# Shaping a minibinder against an AraC family ligand-binding domain

The target is an AraC family transcriptional regulator ligand-binding domain-containing protein from Saccharomonospora.

Target sequence: MVDWDFPRGVASVALLVDFAVERGVPAERVLAGTGLDPATVADPLAQVEAQQELAVVRNLLAGCAGDAAELGERVGRRYHATAYGIWGFAVTSSPTVGDAIRLALRYVELTYVFCVPELRVDGDRVYLDWHADAVPADVRPFLLARDVAASRTLMSELLGIRPGSEPGRERMRLPRRLLDRRMPQANDHTAALCERQCRELLSRRRERTGVA

Starting minibinder: HFDDDDELLDFLDRQFPRLFRRFARRFRFSERYFEANLEQFAENMDDDDFDALMEHFDSLGFDDGDLDDLGDLSFNDFILLLALYFYMRRRRRR

Predicted structure:
């Protein structure tokens, strides 16, 4: 079992379909052979298996012209905070930037990632490293670029930060002191409510799969 | 101040179309997915959650009939106000 093999909300598939349609690939072609029909994709509360999202990505790459990493980066910038539901609310309500990042990673299965980031503290720096080795090679350049771009978009929108990057390495770099910065939307009551709902949602997803 | 929950709900119900349109335009999101997530959030709230949200909004100092109070809400406070609206609306229909 790989780290990305968890059920996720349908919004990511919907975003991928919209992206491909804008580039001239019909929705039926993007969904072909995936086990997903338009009614499921239109249901905002539907869940999809990770393998179904991979099939969507393969169809998108087969139909869209262009470099896979470039396509991934472009679609990743569409993953705004509202695509993540309660998880996004929980992140913004956290007391500090550090609390927000730790909560985001604790409930990472409520997101759409295939490349799960790892947080490291080293001296006066903090690093987020994306690991893609477990992602199938045919979709890896796309999904790595997508996940990094989506994370950058969330950091801008939810945390108000633009992390440094290292060319040729999928790593974000932050000053360690940034973790202590107060979140502008910090609220203890809201944070507790949202985190409780995150726990309940994650528990329900795990029961549905039969893996406790 | 609102005298009771029904008065607050009637106020929010009158404001909802303007509030939702203003919010949706500001944050450029799919209205269908956003609304469904808020309805589910409200469905999962209990009476203790409702009381905590009412206390939070009371601390922000809303006055009866002052429509400008809604114009300066933060992103999260907008989301929570809409969630409160959906919770109260569901409760009245029971």
């Amino acid at each position: 079992m790989v780290d990305w093999d968890f059920p996720r909300g349908v919004a990511s598939v919907a975003l991928l379909v919209d992206f491909a349609v804008e580039r001239g690939v019909p929705a039926e072609r993007v969904l072909a052979g995936t086990g997903l029909d338009p009614a499921t994709v239109a249901d905002p509360l539907a869940q999809v298996e990770a393998q179904q999202e991979l099939a969507v990505v393969r169809n998108l790459l087969a139909g869209c012209a262009g470099d896979a990493a470039e396509l991934g980066e472009r679609v990743g910038r569409r993953y705004h905070a509202t695509a993540y539901g309660i998880w996004g609310f929980a992140v913004t309500s956290s007391p500090t930037v550090g609390d927000a990042i730790r909560l985001a990673l604790r409930y990472v299965e409520l997101t759409y990632v295939f490349c799960v980031p790892e947080l490291r503290v080293d001296g006066d720096r903090v690093y987020l490293d994306w690991h893609a080795d477990a992602v199938p090679a045919d979709v890896r350049p796309f999904l790595l670029a997508r996940d990094v771009a989506a994370s950058r978009t969330l950091m801008s929108e939810l945390l108000g930060i633009r992390p440094g990057s290292e060319p040729g390495r999928e790593r974000m770099r932050l000053p360690r002191r940034l973790l202590d910065r107060r979140m502008p939307q910090a609220n203890d009551h809201t944070a507790a409510l949202c985190e409780r709902q995150c726990r309940e949602l994650l528990s329900r997803r795990r029961e549905r799969t039969g893996v406790a | 101040h609102f005298d009771d929950d029904d008065e607050l709900l009637d106020f929010l119900d009158r404001q909802f179309p303007r509030l939702f349109r203003r919010f949706a335009r500001r944050f450029r999101f799919s209205e269908r997915y956003f609304e469904a997530n808020l309805e589910q959030f409200a469905e999962n709230m209990d009476d203790d959650d409702f009381d905590a949200l009412m206390e939070h909004f009371d601390s922000l100092g809303f006055d009866d009939g002052d429509l400008d109070d809604l114009g300066d809400l933060s992103f999260n406070d907008f989301i929570l106000l809409l969630a409160l609206y959906f919770y109260m609306r569901r409760r009245r229909r029971r």

All structures and effects described here come from computation, and none has been measured in an experiment.

## Helix 2 and its neighbors

In the F41I/H56Y variant, predicted recognition of the target is about equal to that of the starting design, our baseline. The binder's F41, on helix 2, lies against the target's I86, L193, C194 and Q197. Isoleucine trades C194 for F89 and keeps the backbone hydrogen bond to Q197, so a smaller hydrophobic side chain seems able to serve here. On helix 3, H56 only grazes the target's N187, while tyrosine rests on H189. Neither replacement is kept.

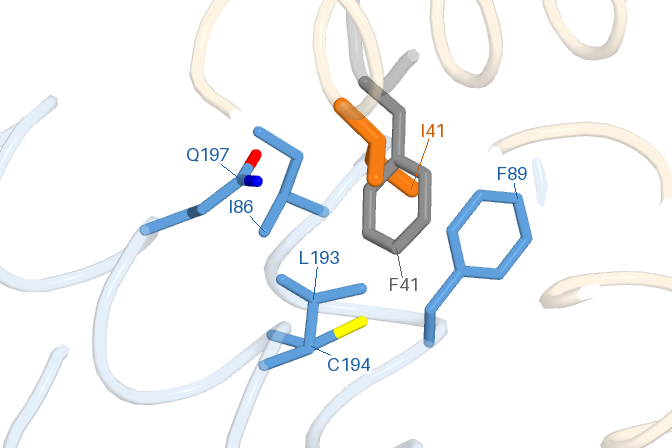
F41I beside the target's I86, F89, L193, C194 and Q197, with the old side chain in gray, the new one in orange and target residues in blue. Dashes in these pictures mark polar contacts in a single prediction; the discussion ignores those that don't recur across predictions.

Against the target, the Y33F/D49E/L80M variant is predicted to perform better than the baseline. Removing the hydroxyl from the binder's Y33 costs a hydrogen bond to the target's V41 backbone, but the ring stays on V10, A14 and P44 and adds A11, a nonpolar patch that plausibly suits phenylalanine. The longer E49, on helix 3, keeps the salt bridge to the target's R196 and now also lies along that residue. M80, on helix 5, gives up leucine's contact with the target's T190. The credit cannot be divided, and all three enter the baseline.

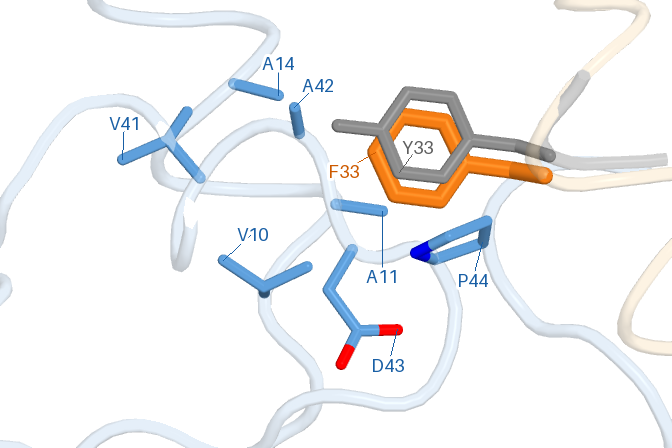
Y33F with the target's V10, A11, A14, V41 and P44.

With F33W/A52S/N76D, the binder is expected to bind less avidly. The bulkier W33 leaves the target's V10 and A14 and touches A83, while the binder's F34 loses the target's T82. S52, like alanine, just brushes the target's H189. On helix 5, D76 keeps a hydrogen bond to the target's S93 but loses the backbone bond to Q185. Ring size or the new charge could be responsible, and the baseline stands.

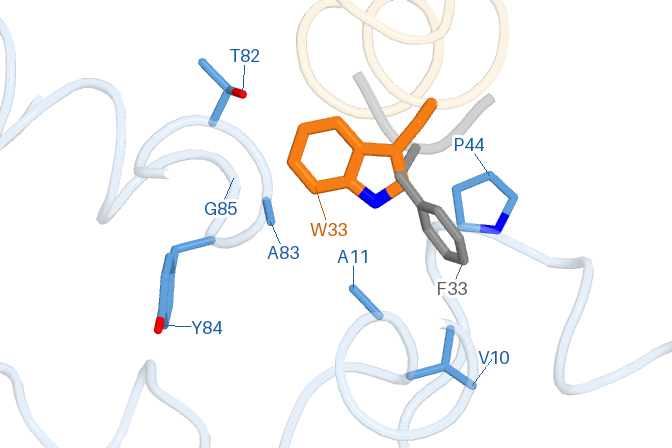
F33W with the target's V10, A11, P44, T82 and A83.

Introduce N44L/E49D and what you get is no real shift in predicted binding. At the binder's position 44, leucine still meets the target's Q197 but lacks asparagine's backbone hydrogen bond to R196. D49 retains the salt bridge to R196, suggesting that either acid can do this job. The baseline keeps N44 and E49.

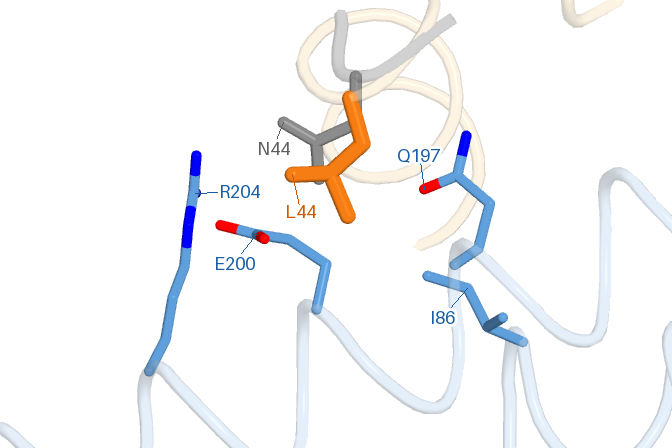
N44L near the target's I86, Q197, E200 and R204.

Carrying F33R/Q40R, the binder is predicted to bind like the baseline. R33 keeps the target's A11 and P44, presumably through its aliphatic stem, and lets go of V10 and A14. R40, also on helix 2, leans on the target's L45 as glutamine does. An aromatic ring at 33 thus appears dispensable, though neither arginine is adopted.

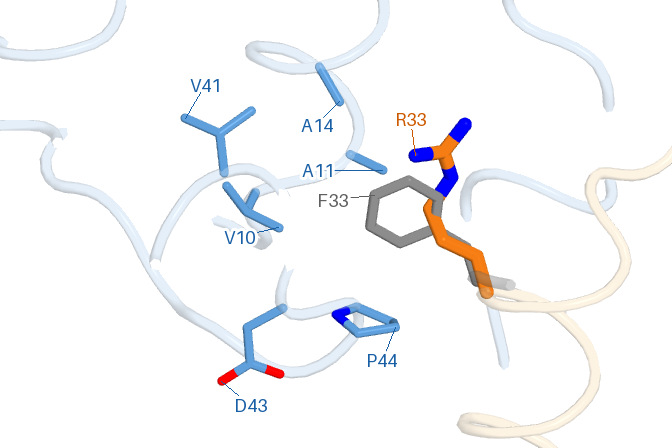
F33R with the target's V10, A11, A14 and P44.

E43D/S74D in the binder, when compared with the baseline, produces equivalent modelled binding. Position 43, on helix 2, has no lasting target contact with either acid. In the loop before helix 5, S74 touches the target's Q185, and aspartate does so only faintly. Both positions seem to tolerate these replacements, which are left behind.

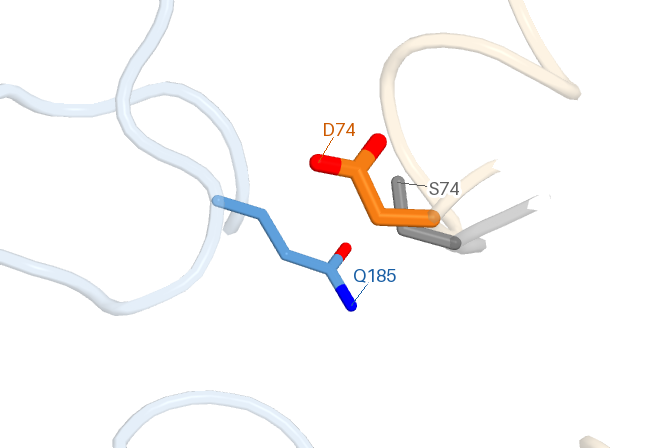
S74D beside the target's Q185.

## Around the target's F89 and L193

In the F41R/M45S/E49L variant, predicted recognition is far poorer than in the baseline, and no reliable bound arrangement emerges. In the baseline, the binder's F41 sits among the target's I86, F89, L193, C194 and Q197, its loop residue M45 covers L193, and E49 pairs with R196. This step puts a charge into a largely hydrophobic site, shortens the methionine and removes the acid. Any of these could be costly, and all are dropped.

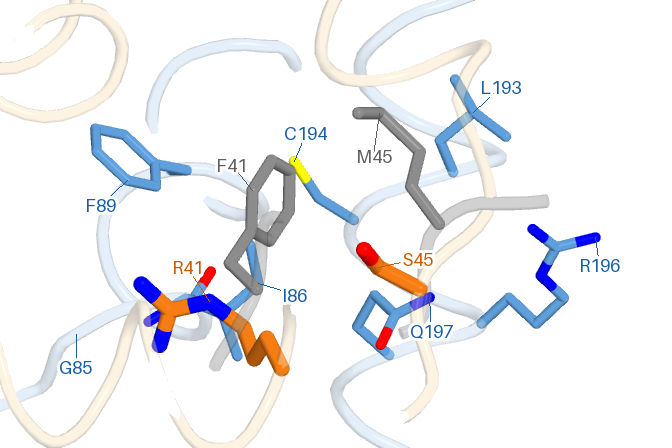
F41R/M45S with the target's I86, F89, L193, C194, R196 and Q197.

Against the target, the R32W/F41W variant is predicted to perform far worse than the baseline, again without a trustworthy placement. Tryptophan may be too large for the site that holds the binder's F41. However, R32 on helix 2, which rests against the target's A42 and P44, changes too, so crowding at 41 remains an inference. The baseline is unchanged.

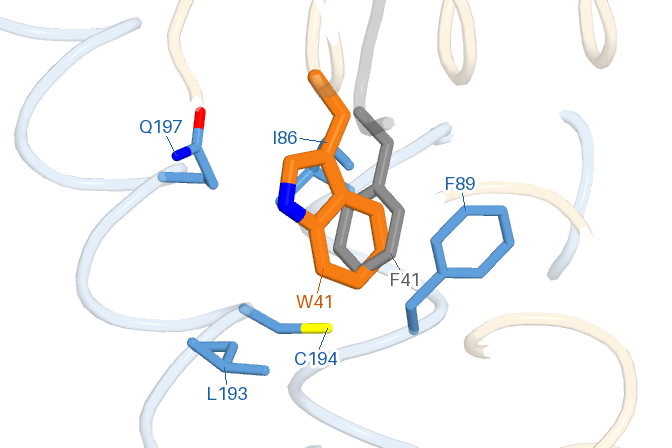
F41W among the target's I86, F89, L193, C194 and Q197.

With F33I/N76G, the binder is expected to bind much as before. I33 only skims the target's A11, P44, T82 and A83. G76 loses asparagine's hydrogen bonds to the target's S93 and Q185, making a backbone bond to T190 instead. Asparagine's polar contacts therefore look replaceable, but nothing is carried forward.

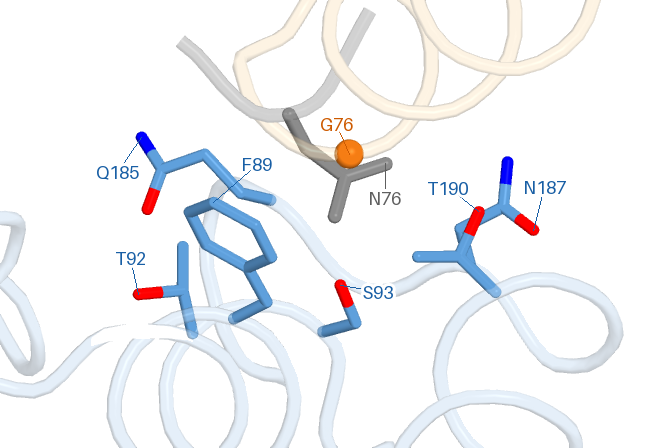
N76G with the target's S93, Q185, N187 and T190.

Introduce F29Y/M45Y and what you get is a decline in predicted binding. Both positions lie in binder loops. Y29 keeps phenylalanine's contact with the target's T82 and adds A81 and F89, while Y45 meets L193 as methionine does. The contacts do not explain the decline, and the baseline retains F29 and M45.

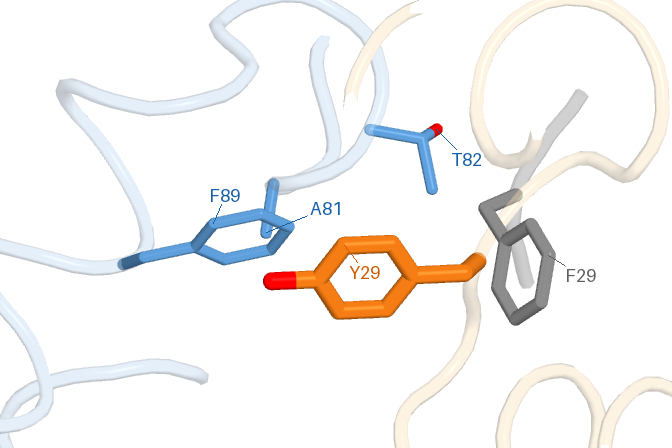
F29Y beside the target's A81, T82 and F89.

Carrying F41M/N76V, the binder is predicted to bind better than the baseline. M41 keeps the target's I86, F89, L193 and C194, along with the backbone hydrogen bond to Q197, and its flexibility may help it fit. V76 gives up the hydrogen bond to the target's S93 but nestles against T92, S93, Q185, N187 and T190, with the backbone bond to Q185 intact. Although those residues are polar, their carbon atoms can offer a snug seat to a small nonpolar group. The two replacements join the baseline as a pair.

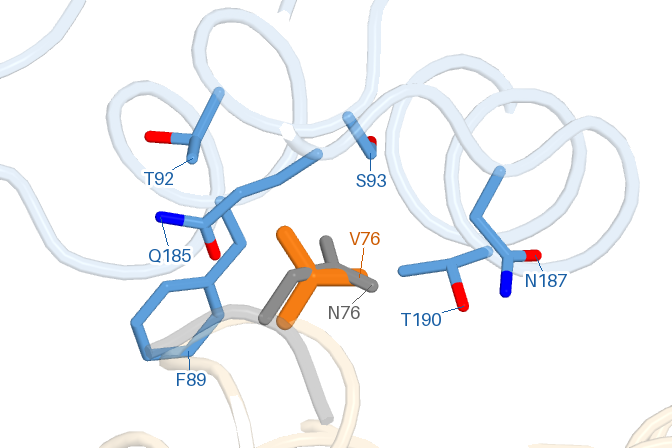
N76V with the target's T92, S93, Q185, N187 and T190.

## Helices 3 and 5 and the flanking contacts

F33Q/A52S/S74P in the binder, when compared with the baseline, produces looser modelled binding. Q33 makes only glancing contact with the target's A11, P44 and T82. S52 slackens alanine's contact with the target's H189, and P74 does likewise at Q185. The binder's F34 and L38 also come away from the target's F89. Since arginine and isoleucine at 33 were tolerated, losing the ring is unlikely to be the whole cause. A52S has now appeared in two weaker variants, though never alone, and none of this step is kept.

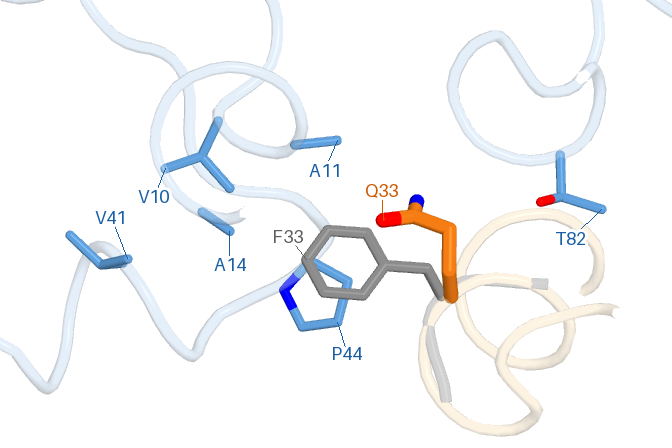
F33Q with the target's V10, A11, A14, P44 and T82.

In the M41F/A52L/V76T variant, predicted recognition is poorer than in the baseline. The restored F41 misses the target's F89, while L52 still meets H189. T76 is shaped much like valine but swaps a methyl for a hydroxyl, and it loses the target's T92 and N187 as well as the backbone bond to Q185. This fits a preference for valine at 76, without isolating it. The baseline holds.

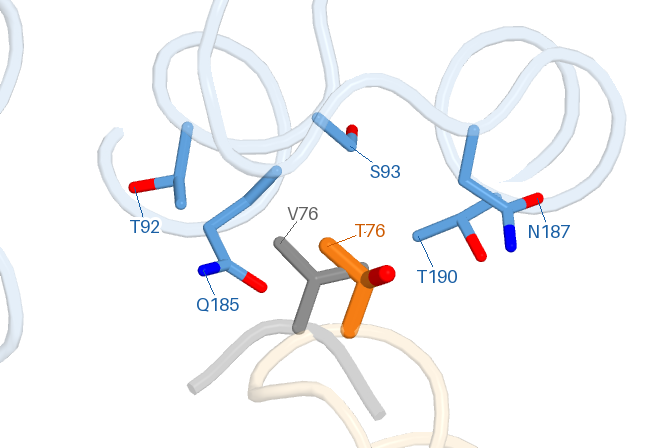
V76T with the target's T92, S93, Q185, N187 and T190.

Against the target, the A36Q/M45Q variant is predicted to perform far worse than the baseline, and its position on the target becomes uncertain. The binder's A36, on helix 2, tucks against the target's P44 and L45, where glutamine may not have room. Q45 puts a polar amide where methionine covered the target's L193. Either could disturb nonpolar packing, and both are discarded.

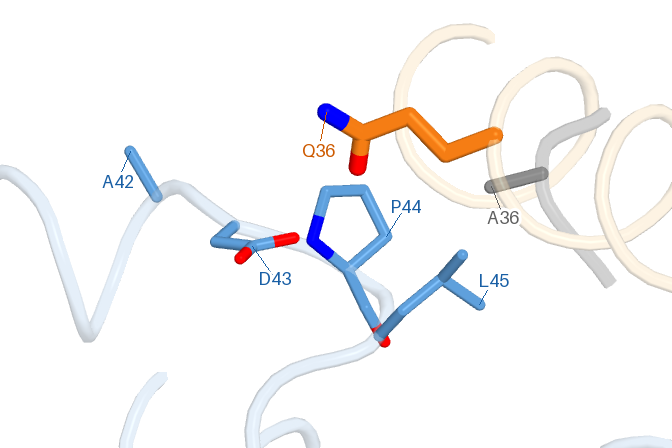
A36Q near the target's P44 and L45, with the variant laid onto the earlier design's pose.

With R28Y/H56L, the binder is expected to bind far less avidly. The binder's loop residue R28 lies against the target's H80 and forms a salt bridge with E157, whereas tyrosine loses the charge pair and hardly reaches H80. L56 lacks the hydrogen bond that histidine makes to the target's N187 in this baseline, and the binder's L53 slips off the target's H189. The lost salt bridge is a plausible cause, though leucine may contribute. Neither replacement stays.

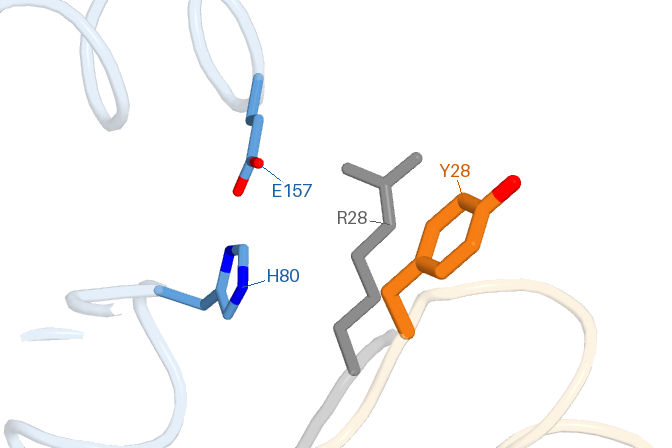
R28Y with the target's H80 and E157.

Introduce S30N/H56S and what you get is an improvement in predicted binding. The binder's loop position 30 has no persistent target contact before or after. S56 also gives up the hydrogen bond to the target's N187, only brushing N187 and H189, so that bond seems inessential and suspicion in the previous step shifts toward R28Y. The binder's L53 gains the target's L193, perhaps because a smaller neighbor lets helix 3 settle, but the contacts offer no firm explanation. Both replacements enter the baseline.

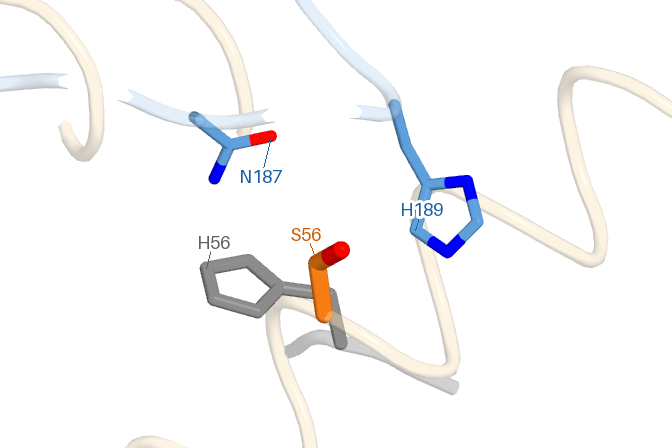
H56S beside the target's N187 and H189.

Carrying D5P/M41L, the binder is predicted to bind like the baseline. Position 5, on helix 1, makes no regular contact with the target as either residue. L41 reproduces methionine's contacts with the target's I86, F89, L193 and C194 and the backbone bond to Q197. Leucine looks like a fair substitute, but the baseline keeps D5 and M41.

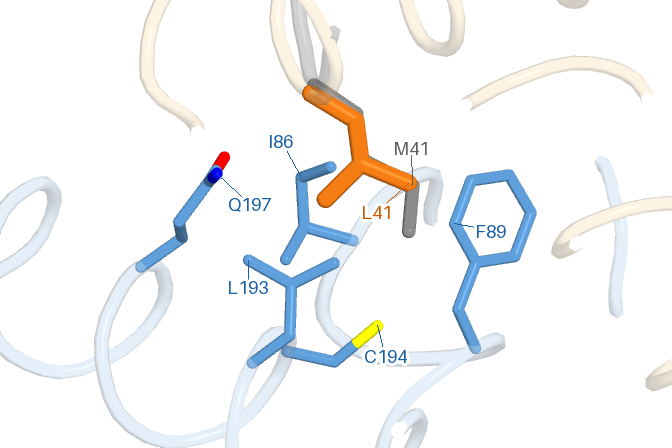
M41L among the target's I86, F89, L193, C194 and Q197.

## The whole interface

The best design carries S30N/Y33F/F41M/D49E/H56S/N76V/L80M. It is predicted to bind far better than the starting design, with a confidently modelled interface.

Final sequence: HFDDDDELLDFLDRQFPRLFRRFARRFRFNERFFEANLEQMAENMDDDEFDALMESFDSLGFDDGDLDDLGDLSFVDFIMLLALYFYMRRRRRR

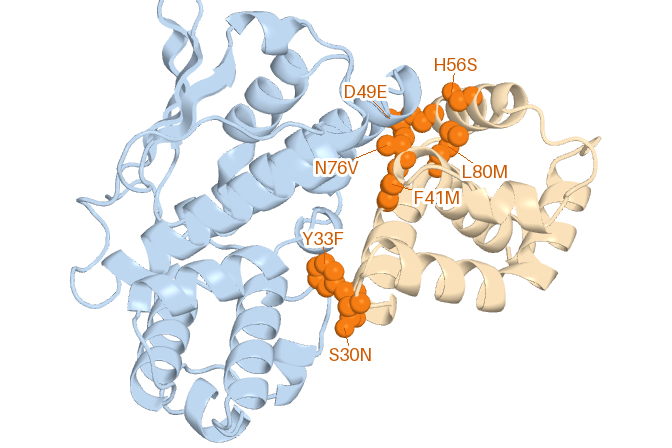
The final complex, with the target in pale blue, the binder in pale orange and side chains that differ from the start as orange spheres.

The predictions favor a hydrophobic center on the target's I86, F89, L193 and C194, met by a medium-sized nonpolar side chain at binder position 41. Methionine and leucine both suit it, while arginine and tryptophan appear only in much weaker variants. Around it, the binder's F29, F34, L38, F75 and I79 cover the target's T82 and F89, and M45 and L53 cover L193. Serine, tyrosine and glutamine at 45 all accompany predicted losses.

A second patch, formed by the target's T92, S93, Q185, N187 and T190, appears to favor valine at binder position 76, with aspartate and threonine found in weaker designs. Binder position 33, facing the target's A11 and P44, is more forgiving: phenylalanine serves well, and arginine and isoleucine are tolerated, though variants with tryptophan or glutamine fall back.

Elsewhere, the predictions favor keeping an acid at binder position 49 for the target's R196, arginine at 28 for the target's E157, alanine at 36 and 52, and a small serine at 56. Because every step combines replacements, these preferences are inferred from patterns across variants. The main things to avoid appear to be charge or excess bulk in the hydrophobic center, larger side chains where alanine fits closely, and removal of the flanking salt bridges.